Nanobody mutations against an ATP-cone domain-containing protein

The target was an ATP-cone domain-containing protein from the bacterial candidate phyla.

Target sequence: MTHVVKASGAIQNYSAEKHRRSIQRSLYAVHVKAAVAHEITDKILHACHSWRENKAEVTTLDLKTFTIKQLTHYDKDAAMVYKKHKDIW

Starting nanobody, numbered sequentially rather than by an antibody scheme: QVQLVESGGGLVQAGDSLRLSCAASGLTFDYAELGWFRQAPGREREFVASIFTVDDTTYGTDSVKGRFAISRDNAKNTMYLQMNSLKPEDTAVYYCAARVFTRDSGGIDYWGQGTQVTVSS

A model of the two together, with the target as the first chain:
């Protein structure tokens, strides 16, 4: 189980569901259609699994940076929205 | 003017069910995430559940999975939180929220005033 270390020092388990939700927000913000958004999100989560499978910990920044790089491959506008996202939602 | 109004809160016993409603006015949600948050005394506001209006995909925090279900009725511009098998630790003020997506900042957030849910043991 990969742990996510926040800037505050707090530790949480990686949540694929929270990660999926964050990606979908960015794709829907640039009006990507649902079927395409699901496909892109699934591919990013699959790549994330491979990237993190041998890591005990990643920082929130590591995860954000990875996600922005992945999104840039599929939709540069969604990547920019993801970069600007507020945490609280 | 956008307004979100919660209803359906109250005092119930452990094991009971409640359904919260959130009626929206002044806006329809074509590209948004609608959700519920809760805040117990002395704690930070926490995410409970959400639904994306584009595809009705739902999400829920681990502590409520299998017990709470979010849904919406587009015709009534209303979303719901069905809360089953309530526990004392579910006691909180429940807030409905909407994030209306924008390309600029990812969204504009709207919040309701909150409705109290109290679950006695």
């Amino acid at each position: 189980m990969t742990h996510v270390v926040k800037a505050s020092g707090a530790i949480q388990n990686y949540s694929a569901e929270k990660h999926r939700r964050s990606i979908q927000r960015s794709l829907y913000a640039v009006h990507v259609k649902a079927a395409v958004a699901h496909e892109i999100t699934d591919k990013i989560l699959h790549a994330c699994h491979s990237w993190r499978e041998n890591k005990a910990e990643v920082t929130t920044l590591d995860l954000k940076t990875f996600t922005i790089k992945q999104l840039t491959h599929y939709d540069k506008d969604a990547a920019m929205v993801y970069k600007k996202h507020k945490d609280i939602w | 003017q956008v307004q979100l109004v919660e209803s359906g809160g109250g005092l119930v016993q452990a094991g009971d069910s409640l359904r919260l409603s959130c009626a929206a006015s002044g806006l329809t949600f074509d590209y948004a995430e609608l959700g519920w948050f809760r805040q117990a005394p002395g704690r930070e506001r926490e995410f409970v559940a959400s639904i994306f209006t584009v595809d009705d995909t739902t999400y829920g925090t681990d502590s409520v999975k299998g017990r709470f279900a979010i849904s919406r009725d587009n015709a009534k511009n209303t979303m719901y939180l069905q809360m089953n098998s309530l526990k004392p630790e579910d006691t909180a003020v429940y807030y409905c929220a909407a994030r209306v997506f924008t390309r600029d900042s990812g969204g504009i957030d709207y919040w309701g005033q909150g409705t109290q849910v109290t679950v006695s043991s």

Every structure and binding outcome described here came from a computed prediction, and none was measured.

The first candidate carried E33N, in the nanobody's CDR1 loop, and was a far poorer predicted binder than the starting design. Glu33 had formed salt bridges with the target's Arg21 and Arg25 and rested against its Trp89. With asparagine, the nanobody could not be placed reliably on the target. The two arginines sat a turn apart on a helix, and a shorter, neutral side chain probably left their positive charge without a partner. The starting design remained the parent.

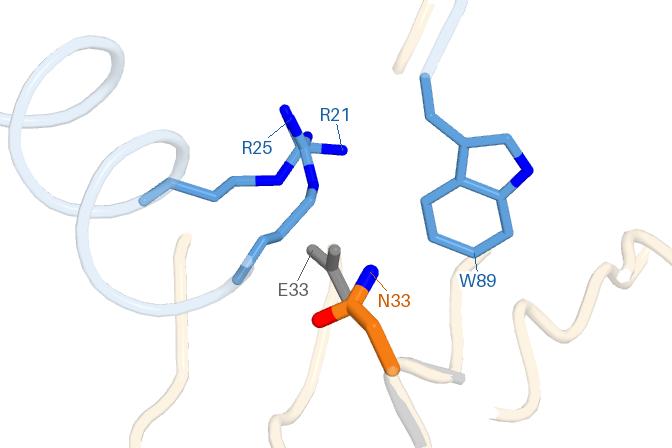
E33N laid onto the parent's pose, with the old side chain in gray, the new one in orange, and target residues Arg21, Arg25 and Trp89 in blue. Here and below, any dashes link polar atoms that lie close in one sampled model; the text follows the consensus of the predictions, so the two can differ.

Next, E33Y was combined with D104N in CDR3, and predicted affinity fell sharply. Again, no trustworthy arrangement of the complex emerged. The binder's Asp104 had only grazed target Lys84, so the loss of Glu33's charge was the likelier cause, although the paired mutations could not be judged separately.

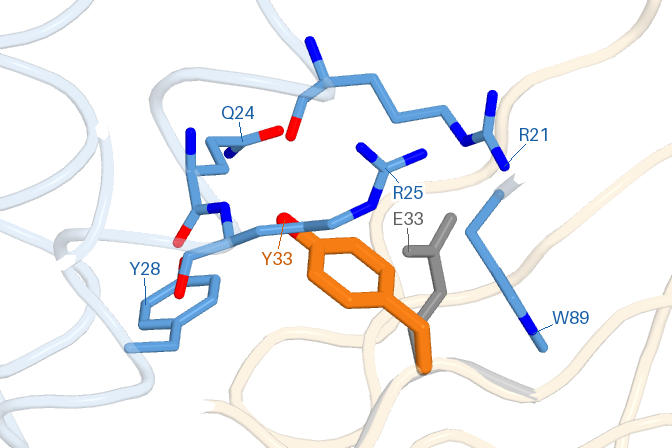
E33Y laid onto the parent's pose, beside target Arg21, Gln24, Arg25, Tyr28 and Trp89.

With G35S, at the end of CDR1, the nanobody was predicted to bind more weakly. Gly35 had lightly touched target Trp89, whereas serine brushed target Arg21 and the binder shifted. In CDR3, Phe101 lost contact with target Arg25, and Arg103 traded its packing against target Val30 and its salt bridge to Asp77 for contact with His31. There may have been little room for even a small side chain at position 35.

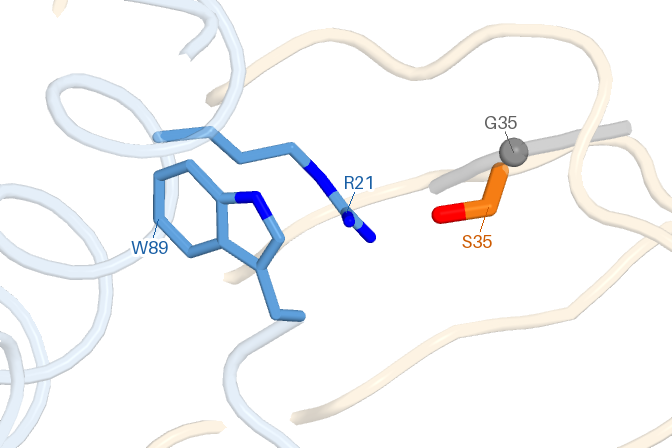
G35S with target residues Arg21 and Trp89.

Pairing F52I in CDR2 with T102F in CDR3 gave a poorer predicted binder. Phe52 had lain across the target's Arg21, Gln24, Arg25 and Tyr28, while isoleucine reached only Arg21 and Tyr28. The new Phe102 met target His31. As the binder moved, its Thr57 gained a hydrogen bond to target Arg21, but its Tyr59 and Arg103 lost theirs to target Gln24 and the Val30 backbone. Either mutation could have been responsible.

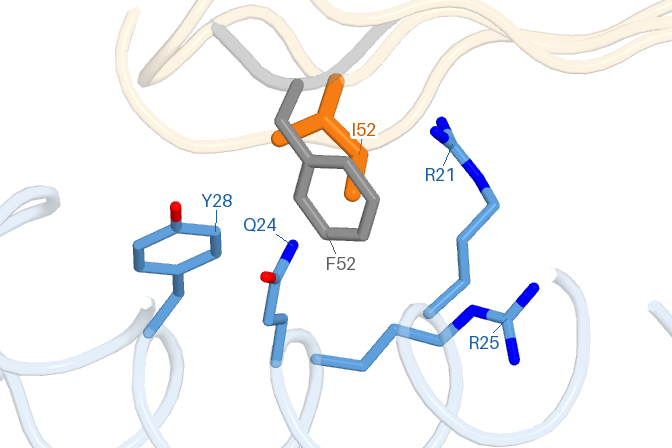
F52I with target residues Arg21, Gln24, Arg25 and Tyr28.

Y59F, in CDR2, left predicted affinity about the same. Removing the hydroxyl cost a hydrogen bond to target Gln24 and contact with Arg20, but the ring stayed against the target's Glu17 and Arg21. That hydrogen bond apparently contributed little, as often happens where water can serve as an alternative partner. The mutation was not kept.

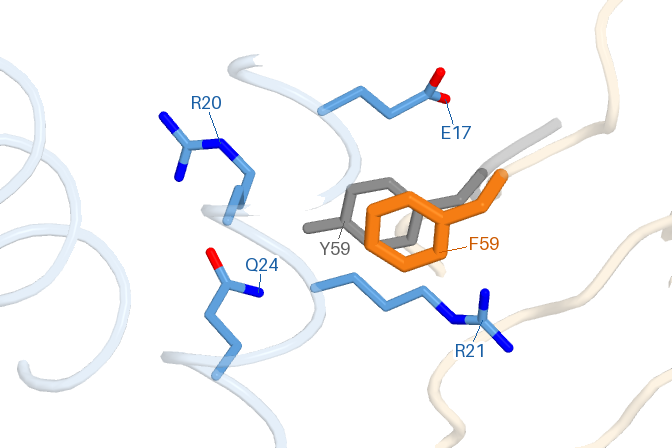
Y59F beside the target's Glu17, Arg20, Arg21 and Gln24.

The F52Y candidate was expected to be a much weaker binder. Tyr52 made a hydrogen bond to the backbone of target Arg21 but no longer lay against Arg25. Despite some new packing elsewhere, the binder's Asp55 stopped leaning on target Tyr28, and its Arg103 lost the hydrogen bond to target Val30. The added hydroxyl may have forced the ring into a less favorable fit along the helix.

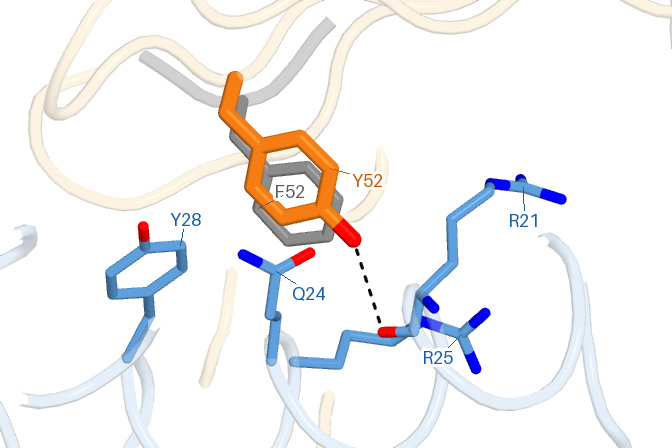
F52Y among target Arg21, Gln24, Arg25 and Tyr28.

At the same position, F52M raised predicted affinity, and this candidate became the parent. Methionine touched only the target's Arg21 and Tyr28, as isoleucine had, so its own contacts did not explain the gain. Around it, binder Ser50 reached target Trp89, binder Thr57 hydrogen-bonded to target Arg21, and binder Tyr59 met target Lys18. The binder's Arg99 also no longer sat close to the like charge of target Arg25. A flexible, unbranched side chain may have let the surrounding interface settle.

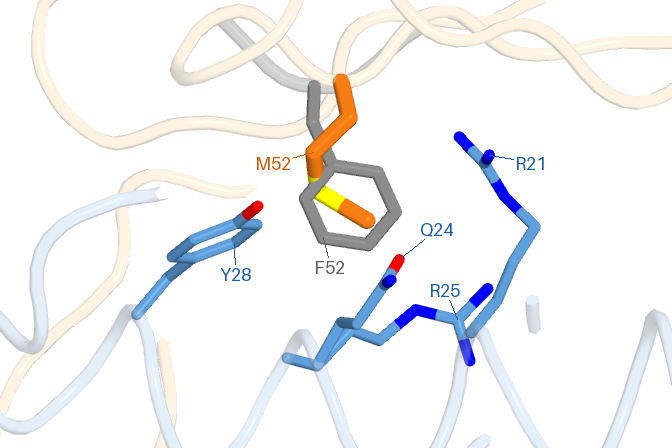
F52M with the target's Arg21, Gln24, Arg25 and Tyr28.

On this new parent, T57S in CDR2 made no appreciable difference to predicted binding and was not retained. Serine preserved the hydrogen bond to target Arg21, suggesting that threonine's methyl group was dispensable. The binder's Asp55 lost its packing against target Tyr28 without evident cost.

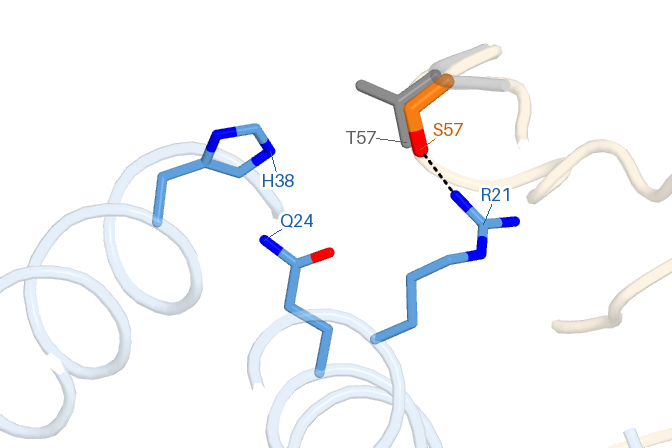
T57S with target residues Arg21, Gln24 and His38.

M52F, which restored the original phenylalanine, came together with G107I in CDR3, and the candidate was predicted to bind more tightly. Phe52 regained the target's Gln24 and Arg25. Where Gly107 had made no stable contact, isoleucine nestled against the target's Ala29 and His85. Hydrogen bonds appeared from binder Tyr31 to the target's Val32 backbone, from binder Asp55 to target Gln24, and from the binder's Thr57 backbone to target Arg21, while binder Arg103 let go of target Val30 and Asp77. This candidate became the parent. It differed from the starting design only by G107I, whose hydrophobic side chain plausibly filled an unused space.

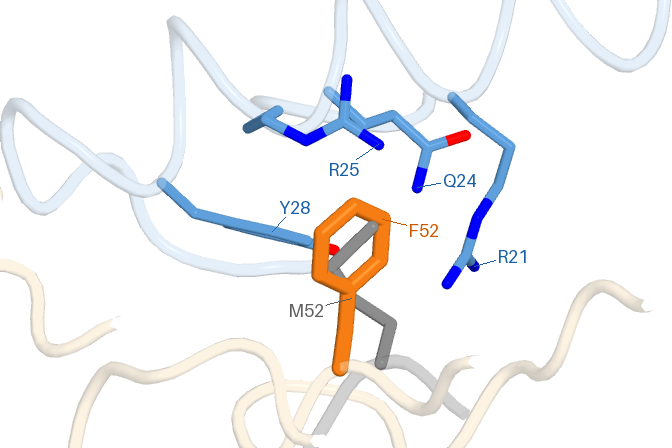
M52F beside target Arg21, Gln24, Arg25 and Tyr28.

T58D, in CDR2, produced a far poorer predicted binder. Thr58 had merely skimmed target Arg21, and aspartate made only glancing contact with that residue and target Lys86. The nanobody shifted, however, breaking the hydrogen bonds from its Tyr31 to target Val32 and from its Ser50 to target Arg21, and separating its Phe47 from target Trp89. Placing a negative charge near basic residues evidently did not guarantee a useful salt bridge.

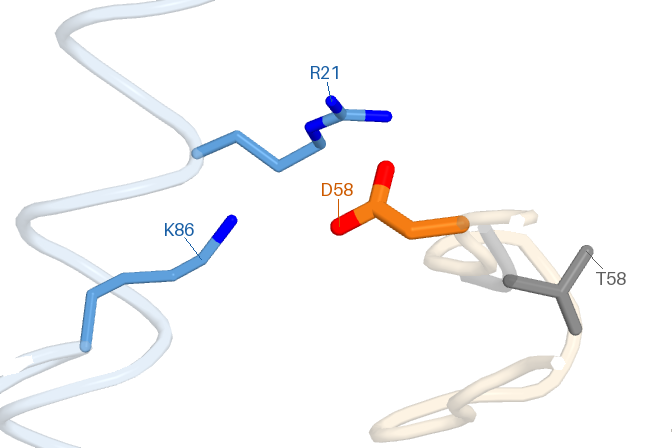
T58D with target Arg21 and Lys86, the parent laid onto the candidate's pose.

The CDR3 mutations T102S and S105V together left predicted affinity essentially level. Both original residues had been at the fringe of the interface. Ser102 still brushed target His31, and Val105 found no lasting partner. New contacts from the binder's Phe37 and Trp111 to target Ile88 brought no clear benefit, and the parent stayed.

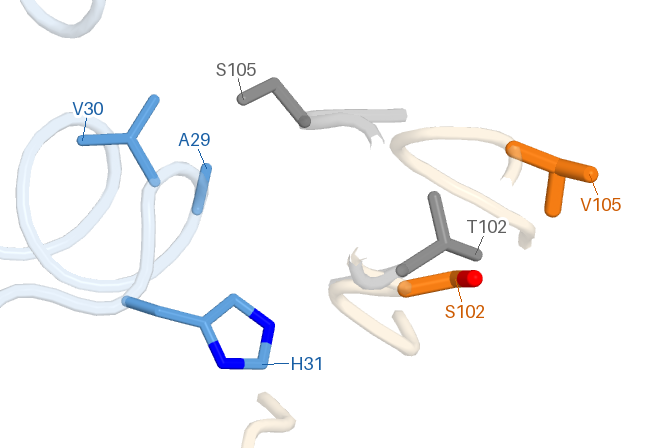
T102S and S105V with target residues Ala29, Val30 and His31.

T57S was then tried on the Ile107 parent and gave a comparable predicted binder. Serine maintained both the backbone and side-chain hydrogen bonds to target Arg21, again suggesting that either small hydroxyl-bearing residue suited this site. Threonine was retained.

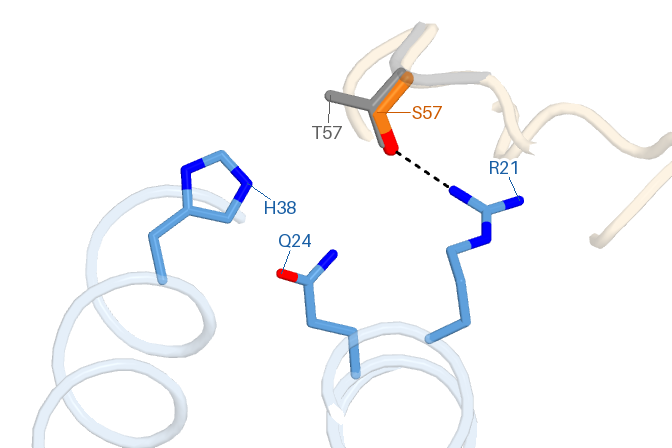
T57S beside the target's Arg21, Gln24 and His38.

When G35R was paired with D55H in CDR2, predicted affinity dropped steeply, and the complex could not be modelled with confidence. Asp55 had hydrogen-bonded to the target's Gln24, Tyr28 and His38, a network that histidine might not reproduce. Arginine also introduced bulk and positive charge near target Trp89, at a position where even serine had been unfavorable. The two effects could not be separated.

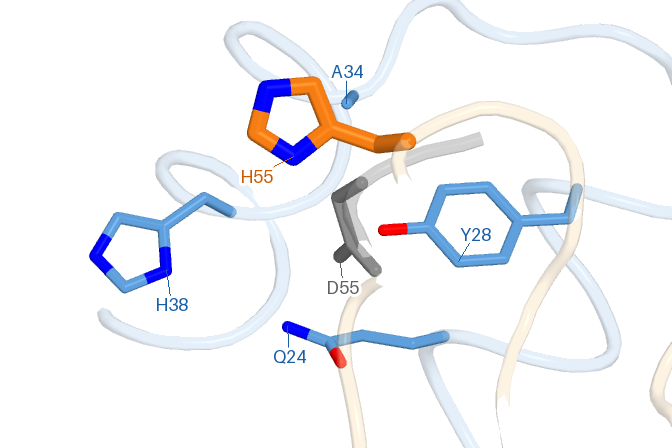
D55H with target residues Gln24, Tyr28, Ala34 and His38.

A candidate with I51L, in CDR2, was expected to bind about as well as the parent and was not carried forward. Both side chains made only marginal contact with target Arg21. The binder's Tyr31 lost interactions with target Tyr28 and Val32, and its Asp55 lost the hydrogen bond to target Gln24, suggesting that these were not essential.

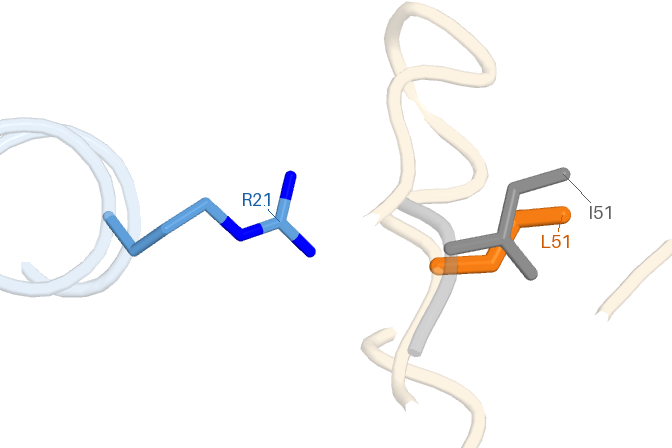
I51L with target residue Arg21.

Trimming a CDR2 side chain with V54A left predicted affinity roughly unchanged. Alanine still touched target Tyr28 but no longer reached Ala34, and the binder's Arg99 lost a hydrogen bond to target His85. Valine's extra reach seemed to matter little, and the parent was kept.

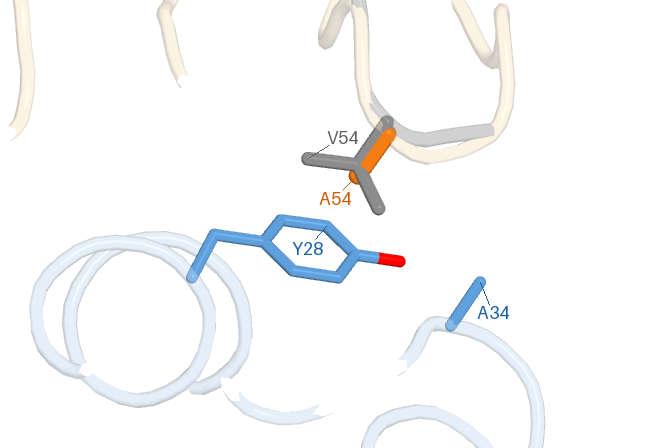
V54A beside the target's Tyr28 and Ala34.

With T58Q and R103S together, the nanobody was predicted to bind far more weakly. Gln58 had no persistent contact, and Ser103, like the arginine before it, only grazed target His31, so the local contacts did not explain the result. As with T58D, binder Phe47 left target Trp89 and binder Tyr31 lost its hydrogen bond to target Val32. This hinted that Thr58 helped hold CDR2 in shape, though R103S could also have contributed.

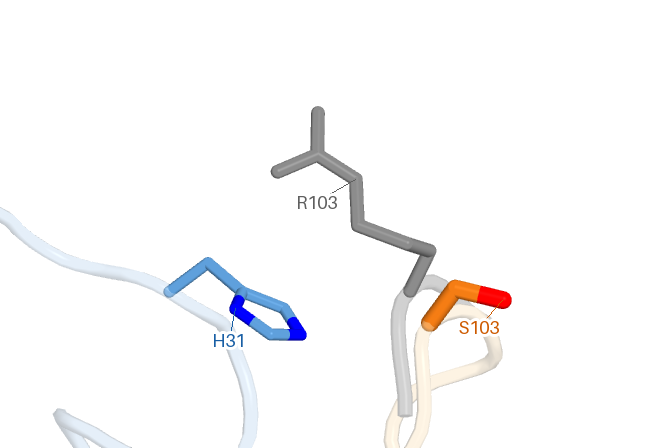
R103S with target residue His31.

The best design overall was the candidate made by M52F and G107I, a far better predicted binder than the starting nanobody. Because position 52 had returned to phenylalanine, that overall gain belonged to G107I.

Final sequence: QVQLVESGGGLVQAGDSLRLSCAASGLTFDYAELGWFRQAPGREREFVASIFTVDDTTYGTDSVKGRFAISRDNAKNTMYLQMNSLKPEDTAVYYCAARVFTRDSGIIDYWGQGTQVTVSS

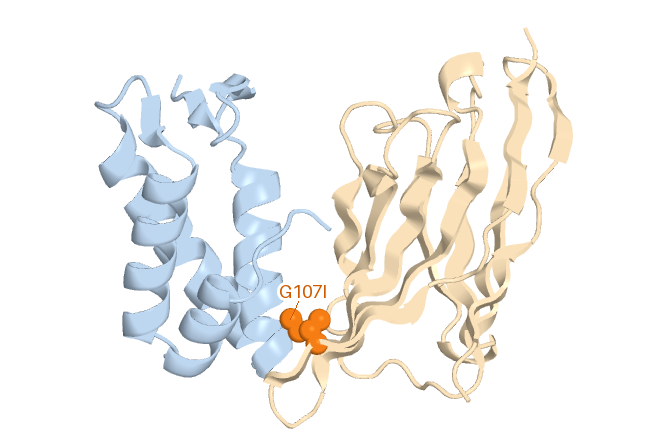
The whole final complex, with the target in pale blue, the binder in pale orange and the G107I side chain as orange spheres.

Taken together, the predictions favored a binder with glutamate at position 33 to pair with the target's Arg21 and Arg25, and a hydrophobic isoleucine at 107 against its Ala29 and His85. Binder position 52 suited phenylalanine or methionine along the target helix, although methionine was never tried alongside Ile107. In the final model, the binder's Asp55 supplied hydrogen bonds around target Tyr28, and its Phe37 and Phe47 offered aromatic surfaces to target Trp89, though none was tested alone. The binder tolerated serine at 57, phenylalanine at 59 and alanine at 54. The predictions favored keeping its Gly35 and Thr58 despite their slight contacts, and avoiding a neutral residue at 33, tyrosine at 52 or aspartate at 58.